# A nanobody against a bacterial DUF3237 protein, swap by swap

The nanobody covers a patch of β-strands and neighboring loops on a bacterial DUF3237 domain-containing protein. The strands present arginines and a tryptophan flanked by glycines, while the loops mix hydrophobic side chains with accessible backbone. All structures and changes in binding described here are predictions, not measurements.

Target sequence: MRDGIYRLRFQSPLGWGTGVLHIQGGRVWGGDGGFYYTGTQGHEGNRVTLEVRTYRHSQGRGLQTIFGQDEVHVRLIGTPDGDRIMCEGTADEVPGAQFIVELTWLTD

Starting nanobody: QVQLVESGGGLVQPGGRLRLSCAASGFTISENVMQWYRQSPGTERELVAAIFPDDDETDYGDSVKGRFTISRDNAKTTVYLEMNSLKPEDTATYYCSAAIDSFLYWGRGTQVTVSS

This is the structural model for those sequences.
């Protein structure tokens, strides 16, 4: 997986959201205006893997969030296709829910 | 203050069409994901359609692909759902939603009923 800054689009059962990831040397950082993300990036054969935790950093006064909780551990696998990687996976805190993530490489 | 107000629901025959509108205020609809969800009694809320900021790419639930179209008019601050070839299975309350900083805002919903 190419290191760099990625546009992030993510879907939980509660809806789509957007954000930014920075991937460098197997490490992941990112966020949006309500949550930040940290994690690791690896490989399973020719597919990429991501293990990411999301953490609330802003108050949403009783609002539902796309993650459903203040902290969520998401596990993803995807196949690169040019500058895009479509990933799917699950979150430990939301059993049975599928998460979909689209990553688009923007710059290094 | 974020507000979302759906309209355009109603009773329609199978094979018919409807257009739903979502009047939005208190935020910029072009900078956020706008989406439609639906829910029938006794079921979980289901994603119908989403439109992404900037490039207006869209995503649809499998059961509505090719029949429904989401769009937005930034000048009118309104999001639309064009529903064609309606089926009884499309009967539900339809909700407009905005995702702002991973927080979800919802309208009150509008009822769509498809029956003979």
């Amino acid at each position: 997986m190419r290191d760099g800054i990625y546009r992030l689009r993510f879907q939980s059962p509660l809806g789509w959201g957007t954000g930014v990831l920075h991937i460098q040397g197997g490490r992941v950082w990112g966020g949006d205006g309500g949550f930040y993300y940290t994690g690791t990036q690896g490989h399973e054969g020719n597919r990429v893997t991501l293990e990411v935790r999301t953490y609330r950093h802003s108050q949403g006064r009783g609002l539902q969030t796309i993650f459903g909780q203040d902290e969520v551990h998401v596990r993803l696998i995807g196949t690169p296709d040019g500058d895009r990687i479509m990933c799917e996976g699950t979150a430990d805190e939301v059993p049975g829910a599928q998460f979909i993530v689209e990553l688009t490489w923007l710059t290094d | 203050q974020v507000q979302l107000v759906e309209s355009g629901g109603g009773l329609v025959q199978p094979g018919g069409r409807l257009r739903l509108s979502c009047a939005a205020s208190g935020f910029t609809i072009s900078e956020n994901v706008m989406q439609w969800y639906r829910q029938s009694p006794g079921t979980e809320r289901e994603l119908v359609a989403a439109i992404f900021p900037d490039d207006d790419e869209t995503d649809y639930g499998d059961s509505v692909k090719g029949r429904f179209t989401i769009s937005r008019d930034n000048a009118k601050t309104t999001v639309y759902l064009e529903m064609n070839s309606l089926k009884p299975e499309d009967t539900a309350t339809y909700y407009c939603s905005a995702a702002i900083d991973s927080f979800l805002y919802w309208g009150r919903g509008t009822q769509v009923t498809v029956s003979s």

Numbering runs sequentially along each chain, not by an antibody scheme. Binder V33, Q35, A50, F52 and D59 surround target W16, and the CDR2 acids D55 and E57 pair with target R7 and R9. CDR3 lies across the target's loops, around D32 to F35 and L63 to I66. Each variant is built on and compared with the reference, the best design so far, initially the starting nanobody.

## 1. D55->E and S102->W

With D55->E and S102->W, predicted affinity decreases sharply. In the reference, binder D55 forms salt bridges with target R7 and R9, while binder S102 hydrogen-bonds to target D32 and nestles against F35 and F67. The variant cannot be placed reliably. Tryptophan may be too large for the serine's niche, though the longer acid could also contribute.

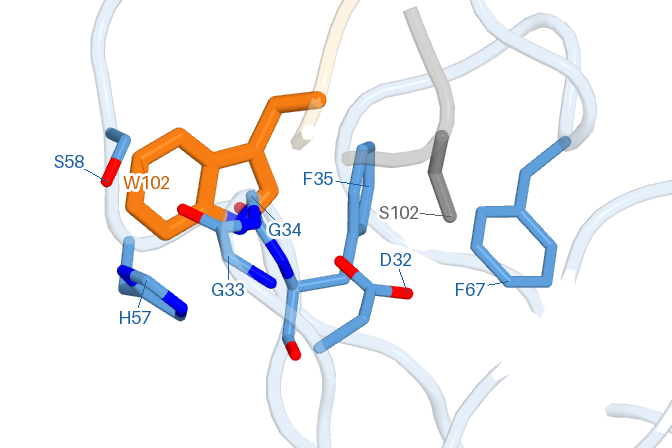
S102->W laid onto the earlier pose, with the old side chain gray, the new one orange and target residues, including D32, F35 and F67, blue. The close-ups each come from a single predicted structure, whose polar contacts are dashed; the text goes by what most predictions agree on, which may be fewer bonds.

## 2. V33->T

V33->T is predicted to be very harmful. This CDR1 valine rests against target W16 and G17, and with threonine no dependable binding pose emerges. The side chains are nearly the same shape, so the likely problem is a hydroxyl replacing a methyl at a nonpolar contact.

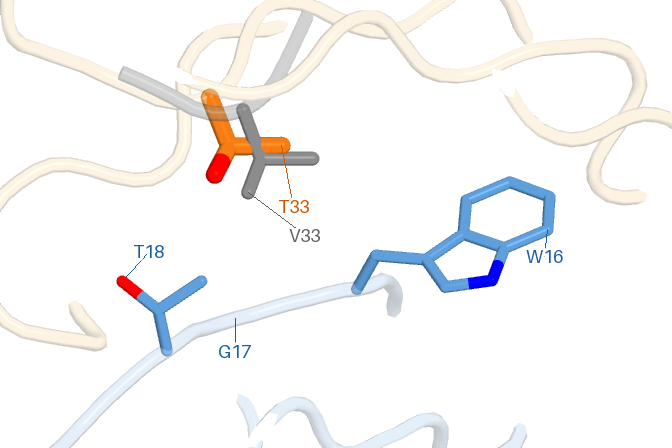
V33->T beside target W16, G17 and T18.

## 3. Q35->Y and D101->T

Combining Q35->Y with D101->T comes out far behind in the prediction. Binder Q35 ordinarily lies against target G15 and W16, hydrogen-bonding to the latter's backbone, and binder D101 touches target G33. A rigid tyrosine may be unable to reproduce that bond, but without a convincing pose neither swap can be singled out.

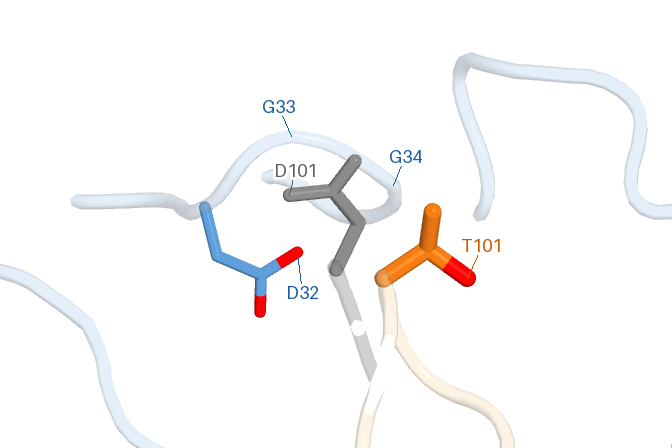
D101->T laid onto the earlier pose, near target D32, G33 and G34.

## 4. F52->Y and D101->N

Predicted affinity is lower with F52->Y and D101->N. Binder Y52 keeps target R9 and W16 as neighbors and adds T18, while binder N101 stays on target G33 and gains a backbone hydrogen bond with G34. Elsewhere, binder D59 loses its hydrogen bond to target W16, and binder Y37 and P53 lose packing against target G15 and T18, respectively. Those losses may outweigh the local gains.

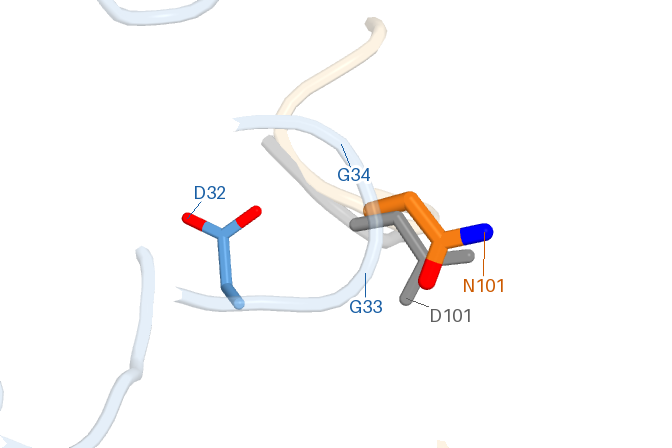
D101->N alongside target D32, G33 and G34.

## 5. E57->D and A99->N

With E57->D and A99->N, predicted affinity increases, and this variant becomes the reference. Binder E57 reaches target R7, R9 and R84 but also sits near the like charge of target E102; the shorter aspartate pairs with R9 alone and avoids that neighbor. Where binder A99 only grazes target W16 and I66, asparagine hydrogen-bonds to the W16 backbone. Reduced repulsion, the new bond or both could explain the gain.

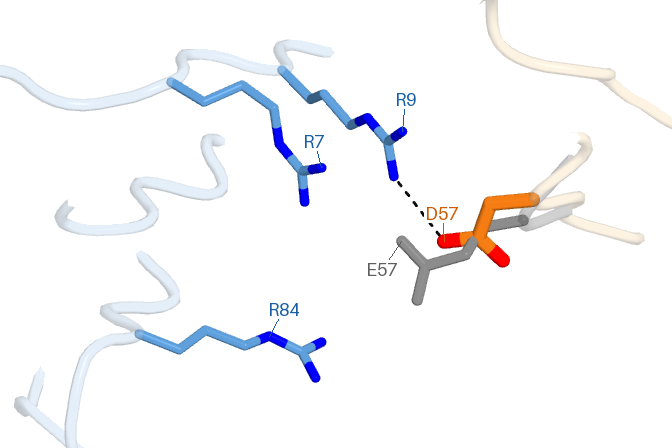
E57->D with target R7, R9 and R84.

## 6. L104->K

L104->K is computed to be strongly unfavorable. Binder L104 sits among target L14, Q64, T65 and I66, with a main-chain hydrogen bond to Q64. The lysine variant has no trustworthy pose, plausibly because a charge is costly to bury between leucine and isoleucine.

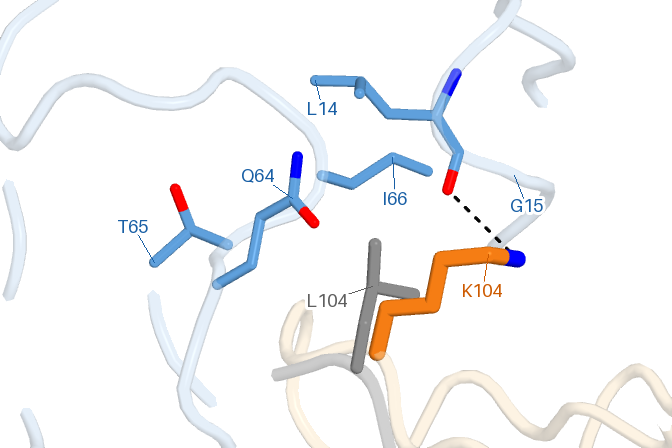
L104->K among target L14, Q64, T65 and I66.

## 7. F103->L and L104->T

Together, F103->L and L104->T give a much lower predicted affinity. The ring of binder F103 spreads across the target loop, touching R56, S58, Q59, G60, L63 and T65, next to the patch held by binder L104. Shrinking both side chains probably gives up too much hydrophobic contact, although the variant's placement is too uncertain to check.

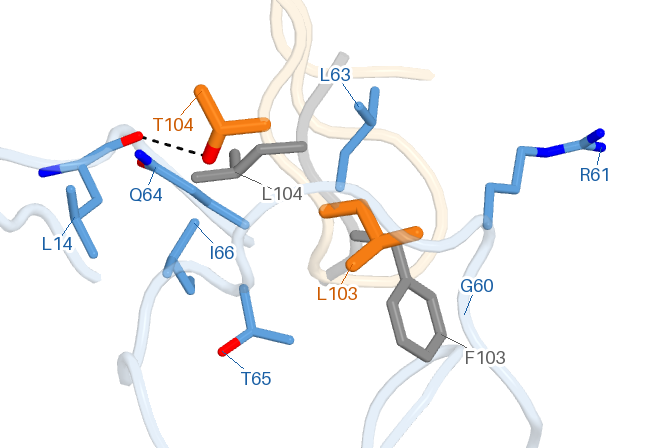
F103->L and L104->T near target L14, G60, L63, T65 and I66.

## 8. N99->I and S102->I

The pair N99->I and S102->I is predicted to be severely harmful. Isoleucine cannot supply the side-chain hydrogen bonds that binder N99 makes to the target W16 backbone and binder S102 makes to target D32. Its branched bulk may also crowd these sites, but there is no reliable complex to inspect.

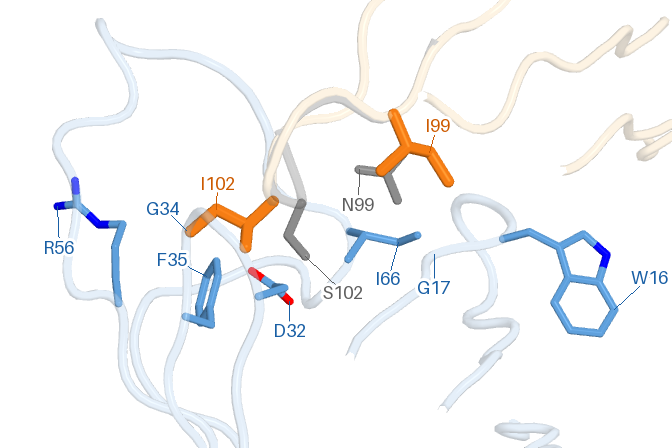
N99->I and S102->I laid onto the earlier pose, with target W16, D32, F35 and I66.

## 9. D59->I and L104->Y

The variant carrying D59->I and L104->Y comes out behind in the prediction. Binder I59 still touches target W16 but cannot hydrogen-bond to it. Binder Y104 stays in the leucine's patch and adds hydrogen bonds to the backbone of target G15 and L63. However, binder S102 loses its backbone bond with target I66, and binder F103 leaves target S58 and L63. The larger ring may displace its CDR3 neighbors, though the lost bond to W16 could matter as much.

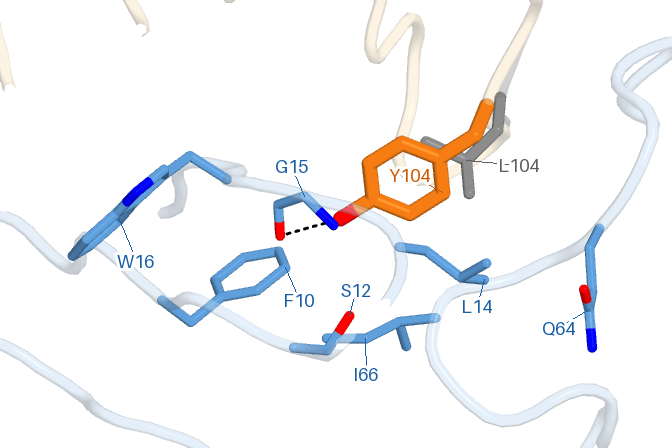
L104->Y amid target L14, G15, Q64 and I66.

## 10. F52->M and D101->V

Predicted affinity decreases steeply with F52->M and D101->V. Binder F52 lies against target R9 and W16, both natural partners for an aromatic ring, and methionine may be a poor substitute. A β-branched valine might also strain CDR3 where it bonds to the backbone of target G34. With no credible pose, both ideas remain conjecture.

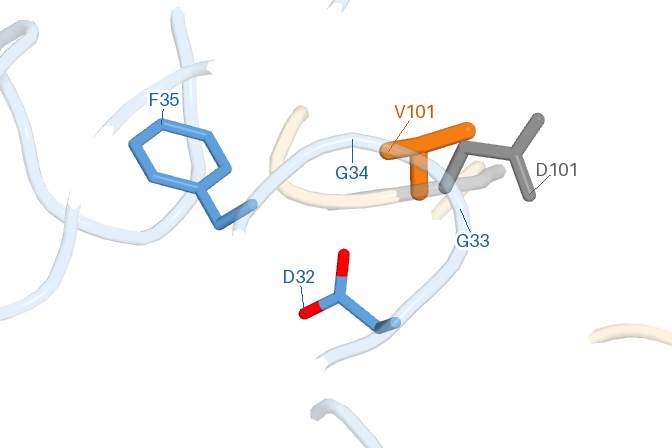
D101->V laid onto the earlier pose, beside target D32 through F35.

## 11. N99->V

N99->V is predicted to be harmless, about level with the reference, which keeps N99. Valine trades the hydrogen bond to the target W16 backbone for contact with target I66. Binder Q35 and Y37 gain bonds to the backbone of target L14 and P13, while binder D101 loses its bond with target G34. These changes appear to balance, so the asparagine's bond seems replaceable.

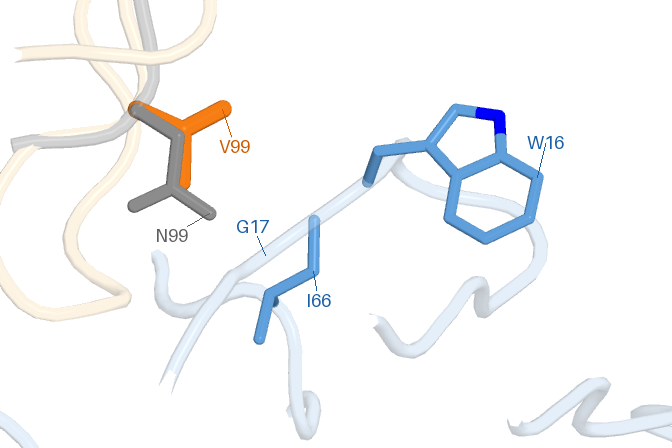
N99->V next to target W16, G17 and I66.

## 12. S102->M

With S102->M, predicted affinity is far lower. The binder's serine fits against target F35 and I66 and offers its hydroxyl to target D32. Methionine is longer and lacks that hydroxyl, and the variant finds no well-defined pose. This isolated swap suggests that the site needs a small residue, a hydrogen-bond donor or both.

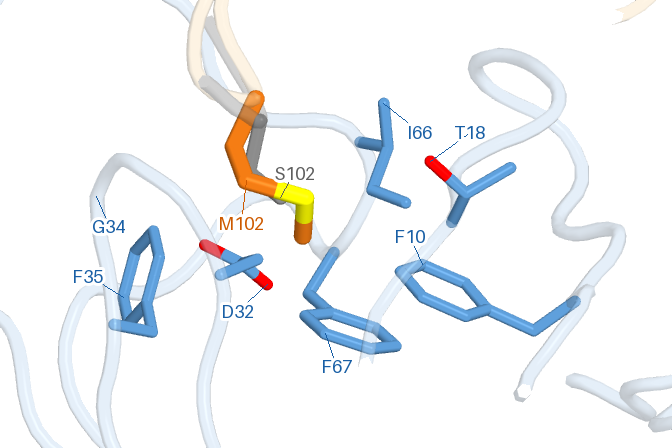
S102->M surrounded by target D32, F35, I66 and F67.

## 13. S102->H and L104->T

S102->H with L104->T is computed to be highly unfavorable. Histidine is polar but probably too bulky beside target D32 and F35, and threonine offers less hydrophobic surface to target L14 and I66. The binding mode is unresolved, and either swap could be responsible.

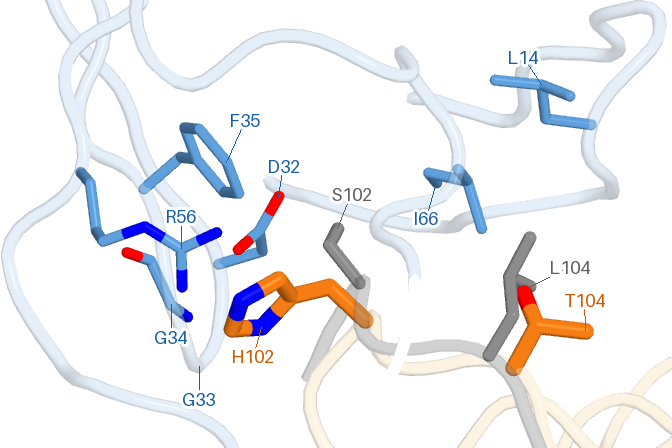
S102->H and L104->T with target L14, D32, F35 and I66.

## 14. F52->W and N99->H

F52->W plus N99->H falls far behind in the prediction. Binder F52 touches target W16, and binder N99 bonds to that same residue's backbone. Enlarging both may overcrowd the strand, though no firm pose is available to show it.

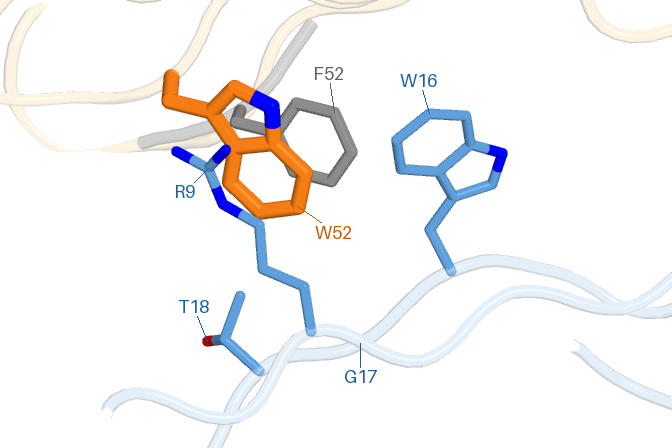
F52->W near target R9, W16, G17 and T18.

## 15. D101->Q

D101->Q increases predicted affinity greatly and is carried into the reference. Glutamine keeps the aspartate's contact with target G33 and backbone bond with G34. Farther away, binder L47 gains contact with target G15 and W16, and binder F52 with target T18, while some contacts with target Q64 are lost. Removing a negative charge near target D32 may help, but the earlier variants with T, N or V here also remove it and fall behind, each with a second swap. The contacts do not explain so large a gain.

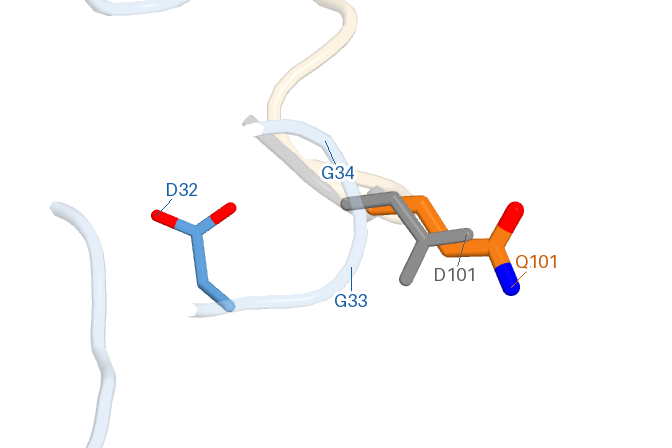
D101->Q beside target D32, G33 and G34.

## 16. V33->I and D55->I

Predicted affinity is much lower with V33->I and D55->I. Binder I33 keeps target W16 and adds G17, but binder I55 makes no lasting contact. The salt bridges to target R7 and R9 disappear, as does the bond from the binder P53 backbone to R9. Losing that charge pairing is the likelier cause, although the swaps are not tested separately.

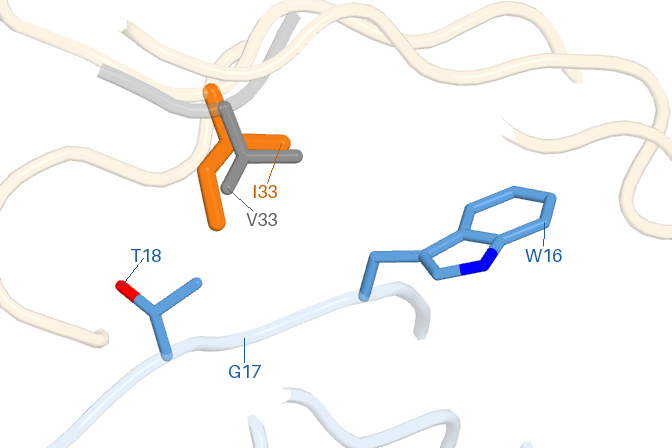
V33->I against target W16, G17 and T18.

## 17. D54->S and Y105->H

D54->S with Y105->H comes out ahead in the prediction, and both swaps are kept. Binder D54 has no persistent target contact, and serine only brushes target R9. Binder H105 leans on target L63 as the tyrosine does. These similar contacts leave the gain unexplained.

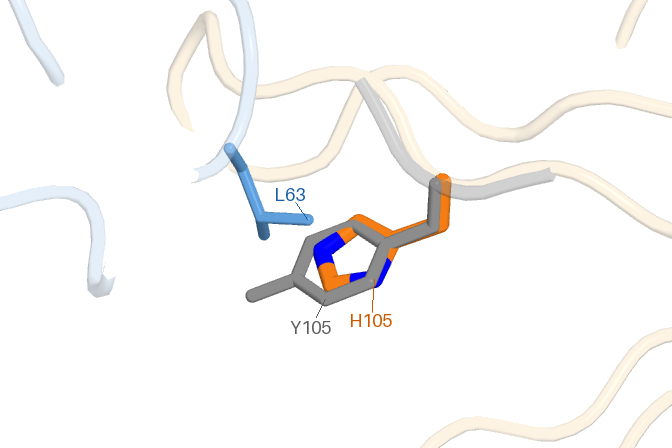
Y105->H next to target L63.

## The resulting design

Variant 17 is the best overall, with a far higher predicted affinity than the start and a confidently modelled interface. It carries D54->S, E57->D, A99->N, D101->Q and Y105->H.

Final nanobody: QVQLVESGGGLVQPGGRLRLSCAASGFTISENVMQWYRQSPGTERELVAAIFPSDDDTDYGDSVKGRFTISRDNAKTTVYLEMNSLKPEDTATYYCSANIQSFLHWGRGTQVTVSS

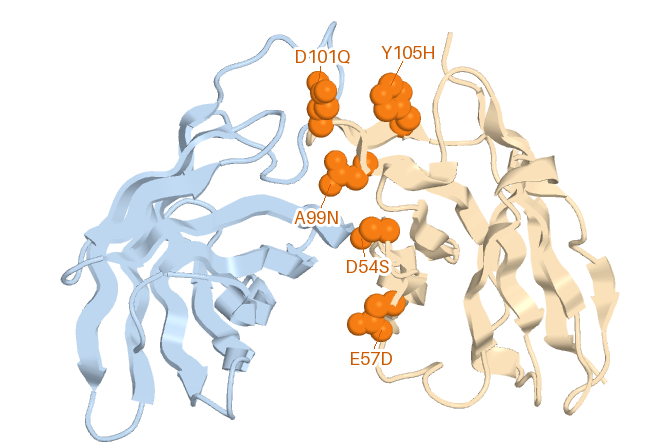
The final complex, with the target pale blue, the binder pale orange and side chains that differ from the start as orange spheres.

## What this target wants from a binder

Along the strands, the predictions favor enclosing target W16 with a nonpolar binder V33, an aromatic F52 and hydrogen-bonding Q35 and D59. Binder position 99 accepts asparagine or valine. Target R7 and R9 call for acidic partners, supplied by aspartates at binder positions 55 and 57.

Over the loops, the predictions favor a small, polar binder S102 facing target D32, followed by hydrophobic F103 and L104, with the CDR3 backbone bonding to target G34, Q64 and I66. Glutamine at binder position 101 gives the only gain traceable to a single swap; binder S54 and H105 are supported only as a pair.

The clearest things to avoid in the binder are a hydroxyl at 33, a long side chain at 102 and a positive charge at 104. Paired swaps also argue, less directly, against removing the acid at 55 or 59, replacing Q35 or F52, or shrinking F103 and L104.